Engineer: The target's only tryptophan sits in a loop at this site, near a short strand and some acidic side chains. The protein is an HTH crp-type domain-containing protein from Gammaproteobacteria, possibly just one domain of it.

Target sequence: MIALLEDVTFSAIDTRLSKVLLAEESGIITLTHQELATKLGSAREVISRHLKRFEAYGWVSLNRGTVTLLDTEALGKIADKH

Starting antibody Fv: VH: DVQLVESGGGLVQPGGSLRLSCTVSGITVSDDPITWVRQAPGKGLEYIGYIGPIGNARYADSVKGRFTISKDTSKNTVYLQMNSLRAEDTAVYYCARFVTSKTYLDLWGQGTLVTVSS VL: DIQMTQSPSTLSASVGDRVTITCQSSQNIYGNILLSWYQQKPGKAPKLLIYWISSLASGVPSRFSGSGSGTEFTLTISSLQPDDFATYYCAGLHKNASWTFGQGTKLEIK

The predicted pose of the binder on its target:
């Protein structure tokens, strides 16, 4: 029951976004939110909302026009979901 | 205005346990990650672990499996549970606020001393 | 497995001197930006001086500056003041929000 509810709170966008973010070995993503949205087949506003939630969780830092990966273990867990 | 205060340090025998507290005032523990850093007498700073806003905790390899970080938002307090203590764990333990947007540690407590000695 | 190595370990200097402390990482720092400097006086908690290699933290005097890139970084004090005698640590932030500190540089009065 708990696992199913957690799956509902994380969409396919979260999984795909996490995979794209983790592909960058340097730990910093310089793609804009629009460029990430294009890459993921989504709207910029959707990607911005998901990134803001990741920042609120302490998983990423959003500043200087970049995404900095902080809790890569948490992102990895989301990236491994189907 | 904003303060972090560590407590719970003391003398403990090897193999023993001790729980440290980091009490936060002026802000809530649910807003910022809290990081633990220790410093052995006469030595440098060593990262121990942290706990994030939603309770995700991470640990340095040197303490993984022995230390647990948790928080109680109703008491605005972060805990460091230390088990299987060793002489090498003797240090002043600091808690510090991690500012996610700035990626730095800007506010530190005064520290609490843990001595592990037979 | 990133290591941060500071030099020198101890530095003696006089008030008014220009002081440079170096920090070398065993590999490129995370995000090419996540390098900080902290000051610590005996019996006190560390104090943030510099973040993002060269950004001055709030309330820190302008005589402090940071520079560097890749694996080599410096903290410079342009004109040493009595309040600056302390130990200085560089710190790298890495994945999983983990920190690695240099071993410290003790700045002593000559």
């Amino acid at each position: 029951m708990i696992a199913l509810l957690e799956d509902v709170t994380f969409s396919a966008i979260d999984t795909r976004l996490s995979k794209v973010l983790l592909a960058e070995e340097s730990g910093i993503i310089t793609l804009t939110h629009q460029e990430l949205a294009t890459k993921l087949g989504s709207a910029r506003e959707v990607i911005s909302r998901h990134l803001k939630r990741f920042e609120a969780y302490g998983w990423v830092s959003l500043n200087r026009g970049t995404v900095t990966l902080l809790d890569t273990e948490a992102l990895g867990k989301i990236a491994d979901k189907h | 205005d904003v303060q972090l205060v560590e407590s719970g340090g003391g003398l403990v025998q090897p193999g023993g346990s001790l729980r440290l507290s980091c009490t936060v005032s002026g802000i809530t523990v649910s807003d910022d990650p809290i990081t633990w850093v220790r410093q052995a007498p006469g030595k440098g700073l060593e990262y121990i672990g942290y706990i994030g806003p939603i309770g995700n905790a991470r640990y340095a390899d040197s303490v993984k499996g022995r230390f647990t970080i948790s928080k109680d938002t109703s008491k605005n307090t972060v805990y460091l549970q230390m088990n299987s203590l060793r002489a090498e764990d003797t240090a002043v333990y600091y808690c510090a606020r991690f500012v996610t947007s700035k990626t730095y540690l800007d506010l530190w407590g005064q520290g609490t001393l843990v001595t592990v000695s037979s | 497995d990133i290591q941060m190595t500071q030099s020198p370990s101890t530095l003696s200097a006089s008030v008014g001197d220009r002081v440079t402390i170096t920090c070398q990482s065993s590999q490129n720092i995370y995000g090419n930006i996540l390098l900080s400097w902290y000051q610590q006086k005996p019996g006190k908690a560390p104090k943030l001086l510099i973040y993002w290699i060269s950004s001055l933290a709030s309330g820190v005097p302008s005589r402090f500056s940071g520079s560097g890139s890749g694996t080599e970084f410096t903290l410079t004090i342009s004109s040493l003041q009595p309040d600056d005698f302390a130990t200085y640590y560089c710190a790298g932030l890495h994945k999983n929000a983990s920190w690695t500190f240099g071993q410290g540089t003790k700045l002593e009065i000559k």

Analyst: Every structure and outcome here is computed from modelled complexes, not measured. H: and L: mark the heavy and light chains, each numbered sequentially, and unprefixed residues are the target's. That tryptophan, W59, meets CDR-H2. CDR-H3 lies along S61 and N63, while CDR-L1 and CDR-L3 reach the loops around S26 and L70. Each mutant is compared with the working design, the best so far.

Engineer: How do R to Y at position H:58, L to F at L:93 and N to S at L:96 affect the bound state?

Analyst: It is predicted to be greatly destabilised. H:Y58 hydrogen-bonds to D71 but cannot replace arginine's salt bridges to D71 and E73. L:F93 packs against L70, while L:S96 gives up the hydrogen bonds to L70, T72 and E73. The pose shifts, and no single edit can be blamed.

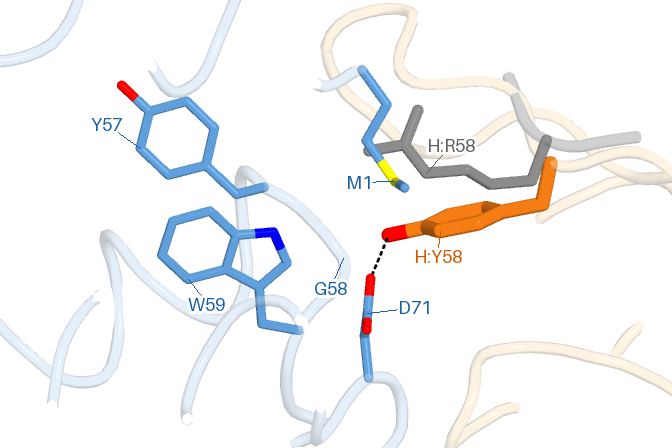
R to Y at H:58 near W59 and D71, the old binder overlaid on the new pose, with the old side chain gray, the new orange and target residues blue. Dashes in these pictures mark polar contacts in a single prediction; a bond that most other predictions lack is treated as absent in the text.

Engineer: Assume Y to N at position L:30 and G to N at L:31. Does binding drop?

Analyst: Yes, it is predicted to drop sharply. In CDR-L1, the tyrosine lay against S26, G27 and L69 and bonded to L69's backbone. The smaller asparagine touches only I28, and L:31 loses its backbone bond to S26.

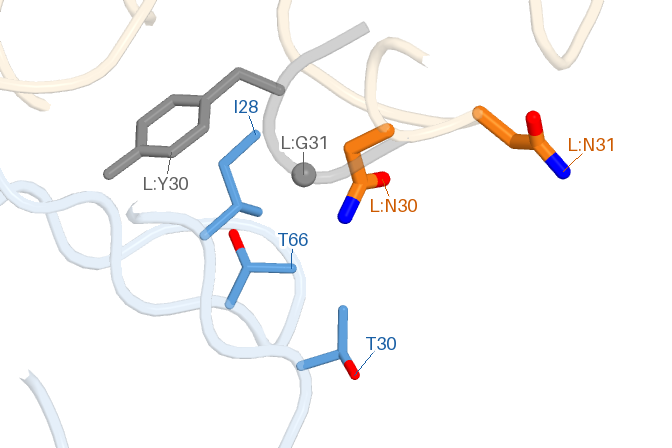
Y to N at L:30 and G to N at L:31 near I28, the old binder overlaid on the new pose.

Engineer: I'm worried Y to P at position H:50, T to Y at H:103 and H to Y at L:94 might wreck binding. Should I be?

Analyst: Yes, predicted binding is far worse, with no reliable pose. Proline cannot supply H:Y50's hydrogen bond to D71. The other positions had little or no contact, and the cause is unresolved.

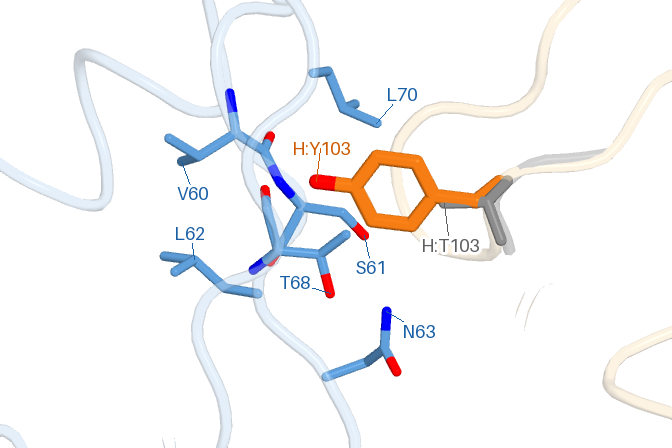
T to Y at H:103 near S61 and L70, overlaid on the earlier pose.

Engineer: Would N to F at position L:96 strengthen the grip?

Analyst: No, the modelled grip is much weaker and the placement uncertain. This CDR-L3 asparagine bonded to L70, T72 and E73. A bulky nonpolar ring probably fits poorly against that backbone.

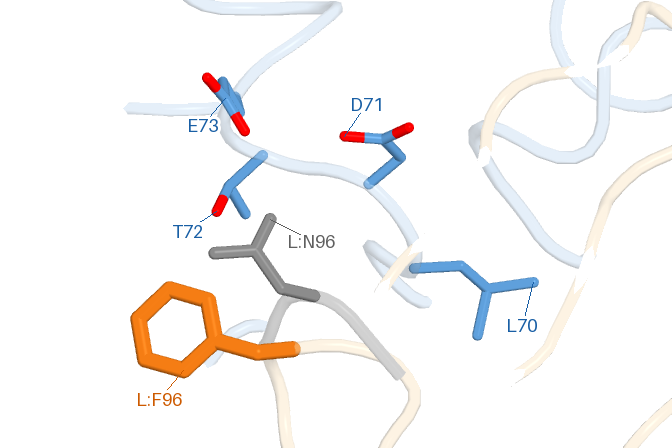
N to F at L:96 beside L70, T72 and E73.

Engineer: What do Y to P at position L:30, G to I at L:31 and N to Y at L:96 do to the bound state?

Analyst: They destabilise it heavily in the prediction, leaving no dependable pose. Both light-chain footholds, by S26 and L70, change together, and L:96 again carries a possibly oversized ring.

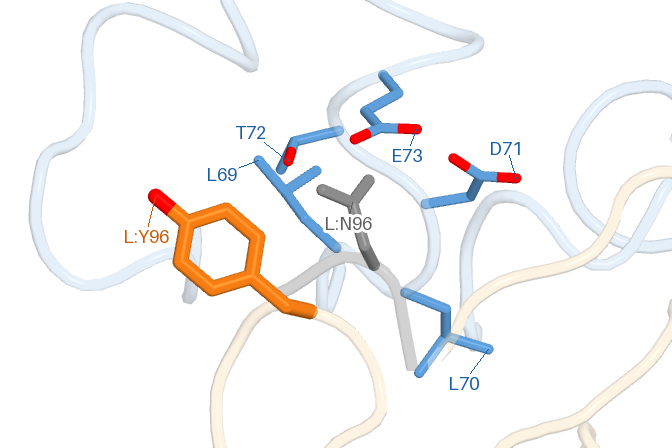
N to Y at L:96 beside L70 through E73.

Engineer: Suppose G to Q at position L:31 and K to R at L:95. Does binding fall?

Analyst: Yes, it is expected to fall. L:R95 only grazes L70 and T72, as lysine did. L:Q31 loses the S26 bond, and L:Y30 its bond to L69. Glycine may permit a loop shape that larger residues disfavour.

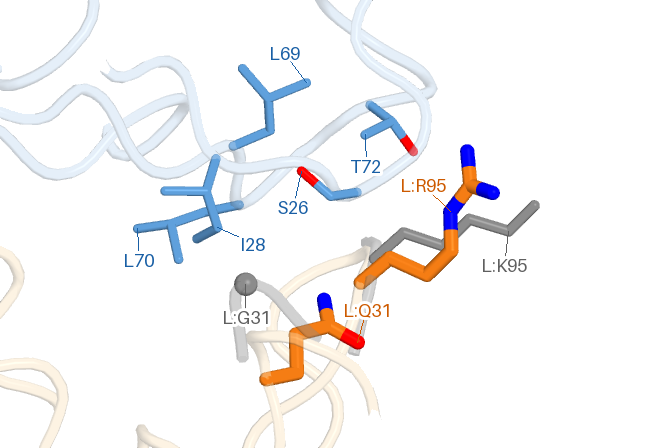
G to Q at L:31 and K to R at L:95 near S26, L70 and T72.

Engineer: Should I worry about N to D at position H:56, R to Y at H:58 and W to T at L:52?

Analyst: Yes, binding is predicted to worsen greatly, and no pose is trustworthy. Aspartate replaces a hydrogen-bond partner of D71 with a like charge just as arginine's positive charge goes. Threonine also removes the ring covering N63 and R64. Any of these could contribute.

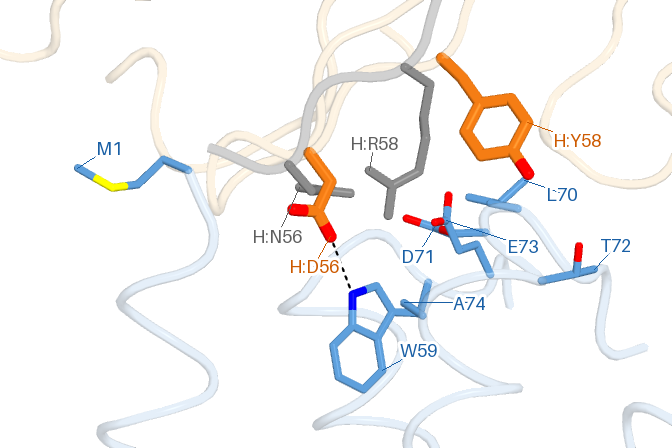
N to D at H:56 and R to Y at H:58 near D71 and E73.

Engineer: Would Y to E at position H:50, P to Y at H:53 and N to S at L:96 tighten the hold?

Analyst: No, the computed hold is far weaker, without a settled pose. Glutamate may repel D71, the former partner of H:Y50. The proline resting on Y57 and the asparagine bonding to T72 also go.

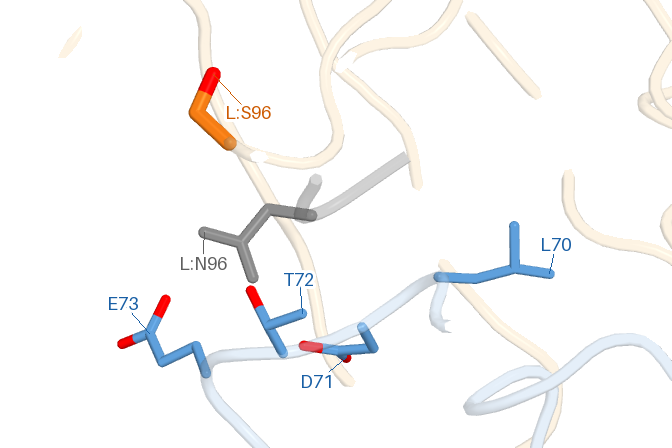
N to S at L:96 near L70 and T72, overlaid on the earlier pose.

Engineer: How would you characterise L to R at position L:34?

Analyst: The bound state is predicted to be strongly destabilised, its geometry unclear. Leucine only brushed T68, so lost contacts explain little. A long charged side chain may be hard to accommodate there.

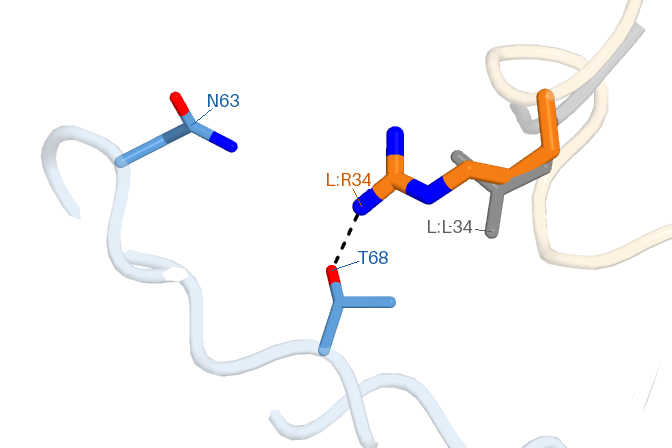
L to R at L:34 near N63 and T68.

Engineer: Assume R to E at position H:58 and G to H at L:31. Does binding decline?

Analyst: Yes, a steep decline is predicted, with no credible pose. Glutamate reverses the charge facing D71 and E73, probably turning attraction into repulsion, and histidine replaces the glycine bonded to S26.

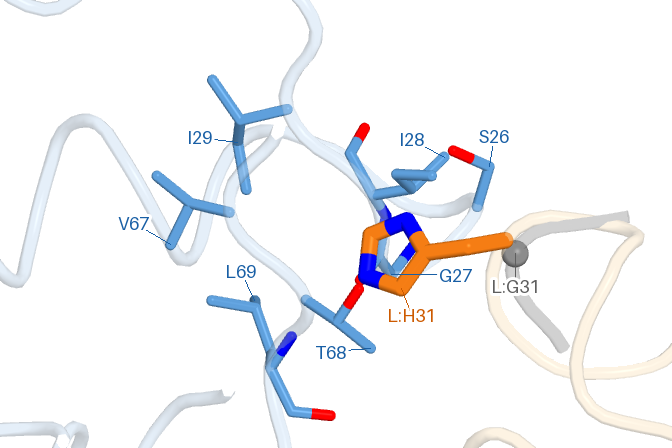
G to H at L:31 near S26 and G27, overlaid on the earlier pose.

Engineer: Could Y to V at position H:50 and N to T at H:56 ruin binding?

Analyst: Yes, it is expected to suffer badly, and the pose is undetermined. Both original residues hydrogen-bonded to D71. Valine's side chain cannot, and threonine may not reach.

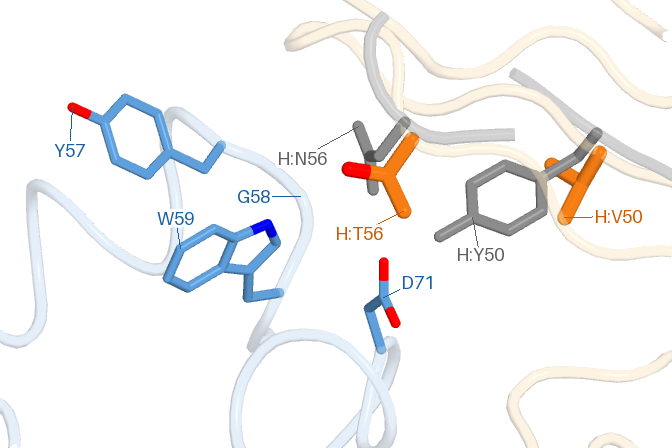
Y to V at H:50 and N to T at H:56 near D71, overlaid on the earlier pose.

Engineer: Would T to Y at position H:100 improve the grip?

Analyst: No, the predicted grip weakens greatly, with no convincing placement. This CDR-H3 threonine packed on S61 and bonded to it through its backbone. Such close approach probably leaves no room for a ring.

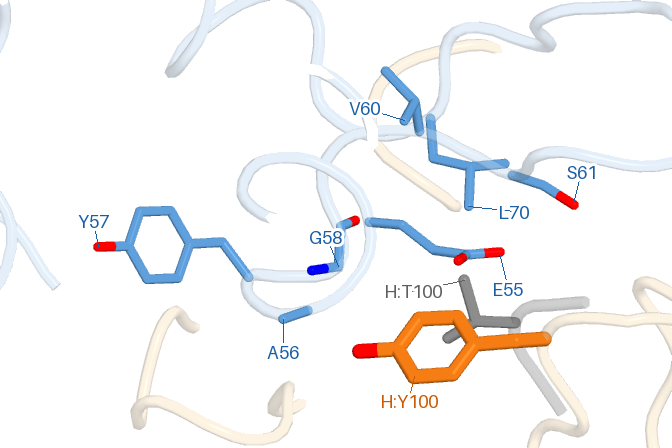
T to Y at H:100 near G58 and S61.

Engineer: And the impact of T to V at position H:100?

Analyst: The bound state is predicted to be stabilised. Valine keeps the S61 contacts and adds packing on G58. It swaps threonine's hydroxyl for a methyl, so this spot seems to favour a compact nonpolar group. This becomes the working design.

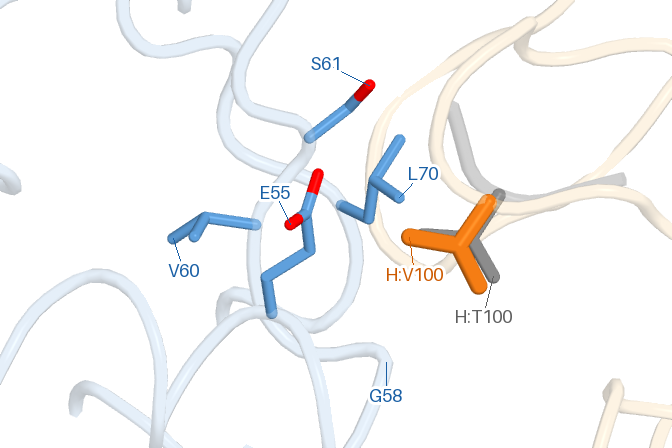
T to V at H:100 near G58 and S61.

Engineer: Assume S to H at position H:101. Does binding drop?

Analyst: No, it is predicted to stay about level. Histidine keeps the backbone bonds to S61 and N63, bonds to L62's backbone and packs on N63. H:Y50 loses its bond to D71, perhaps offsetting those gains. Serine stays.

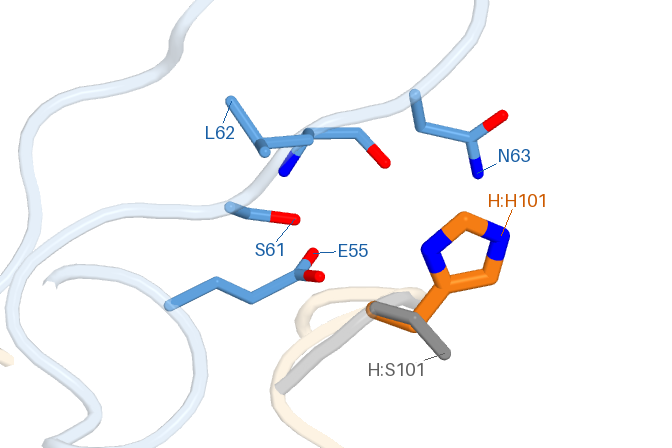
S to H at H:101 beside S61, L62 and N63.

Engineer: Are I to F at position H:54 and V to I at H:100 cause for worry?

Analyst: Yes, predicted binding worsens. H:F54 keeps Y57 but loses W59, and H:I100 keeps S61 but loses G58. The H:Y50 bond to D71 also goes. Either larger side chain may fit less neatly.

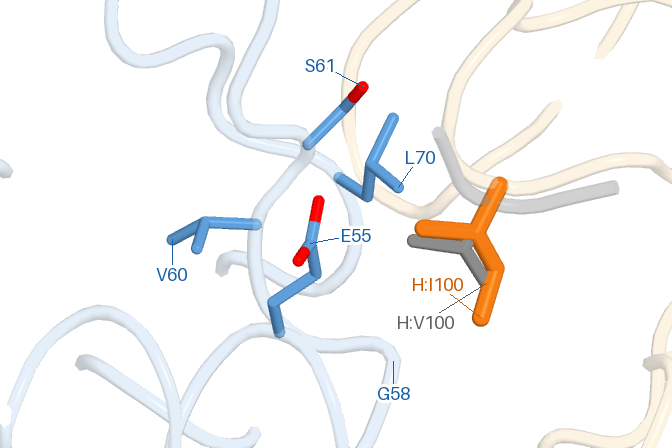
V to I at H:100 near G58 and S61.

Engineer: Would I to A at position H:54, S to N at H:101 and N to G at L:96 strengthen the grip?

Analyst: Yes, the modelled grip strengthens. H:A54 still touches Y57 and W59, H:N101 keeps only the N63 bond, and L:G96 only the backbone bond to L70. H:N56 gains a bond to W59 and L:Y30 one to G27, while H:Y50 lets go of D71. The contacts don't single out a cause. All three edits enter the working design.

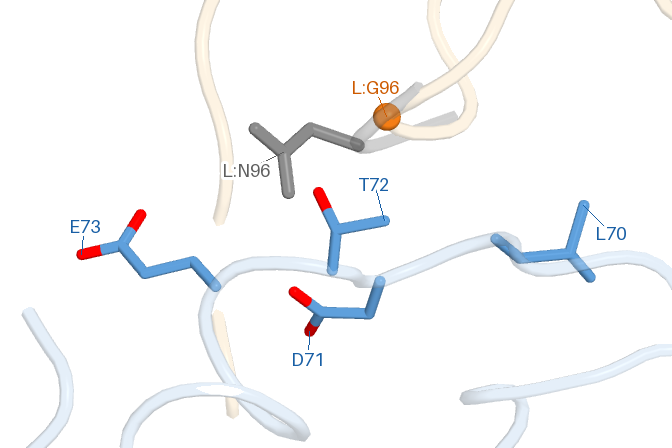
N to G at L:96 beside L70 and T72.

Engineer: How do A to I at position H:54 and N to H at H:101 affect the bound state?

Analyst: It is predicted to be stabilised, and both carry forward. The restored isoleucine packs on L5 as well as Y57 and W59. Histidine bonds to E55, S61, L62 and N63, though H:N56 loses its W59 bond. This mutant differs from the earlier, level histidine mutant only by L:G96, which suggests that glycine helps.

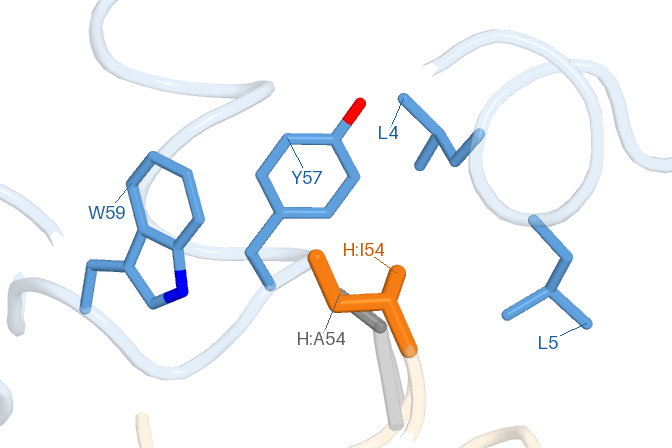
A to I at H:54 near L5, Y57 and W59.

Engineer: Suppose A to P at position L:97. Does binding fall?

Analyst: Yes, it is predicted to fall. Proline packs on L70 and D71, but the backbone bond to L70 disappears, probably because proline has no amide hydrogen. L:Y30 and L:K95 also lose bonds to G27 and E25. Alanine stays.

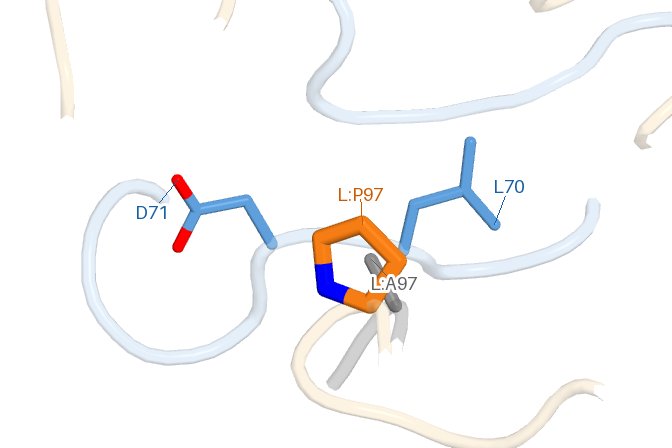
A to P at L:97 beside L70 and D71.

Engineer: Which design comes out best overall?

Analyst: The one with T to V at position H:100, S to H at H:101 and N to G at L:96. Its predicted binding is far better than at the start, with a confidently modelled interface.

Final sequences: VH: DVQLVESGGGLVQPGGSLRLSCTVSGITVSDDPITWVRQAPGKGLEYIGYIGPIGNARYADSVKGRFTISKDTSKNTVYLQMNSLRAEDTAVYYCARFVVHKTYLDLWGQGTLVTVSS VL: DIQMTQSPSTLSASVGDRVTITCQSSQNIYGNILLSWYQQKPGKAPKLLIYWISSLASGVPSRFSGSGSGTEFTLTISSLQPDDFATYYCAGLHKGASWTFGQGTKLEIK

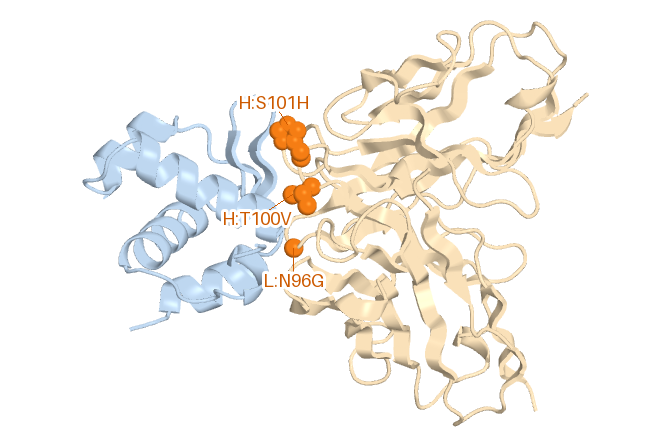
The final complex, target pale blue and binder pale orange, with side chains that differ from the start as orange spheres.

Engineer: So what does this target want from a binder?

Analyst: The predictions favour backbone hydrogen bonds supported by well-sized side chains. Along S61 to N63, that means compact, nonpolar H:V100 and, at least alongside L:G96, polar H:H101. At L70, they favour small L:G96 and L:A97 with their backbone bonds intact, and H:F98 packing nearby.

The best design also keeps positive H:R58 facing D71 and E73, H:P53 on Y57 and aliphatic H:I54 against Y57 and W59. Aromatic L:Y30 covers G27 and I28 with glycine beside it at L:31, and L:W52 covers N63 and R64. These preferences are less certain, since the positions were never edited alone.

The predictions argue against large rings at H:100 and L:96, arginine at L:34, proline at L:97 and, more tentatively, acidic side chains facing D71 and E73.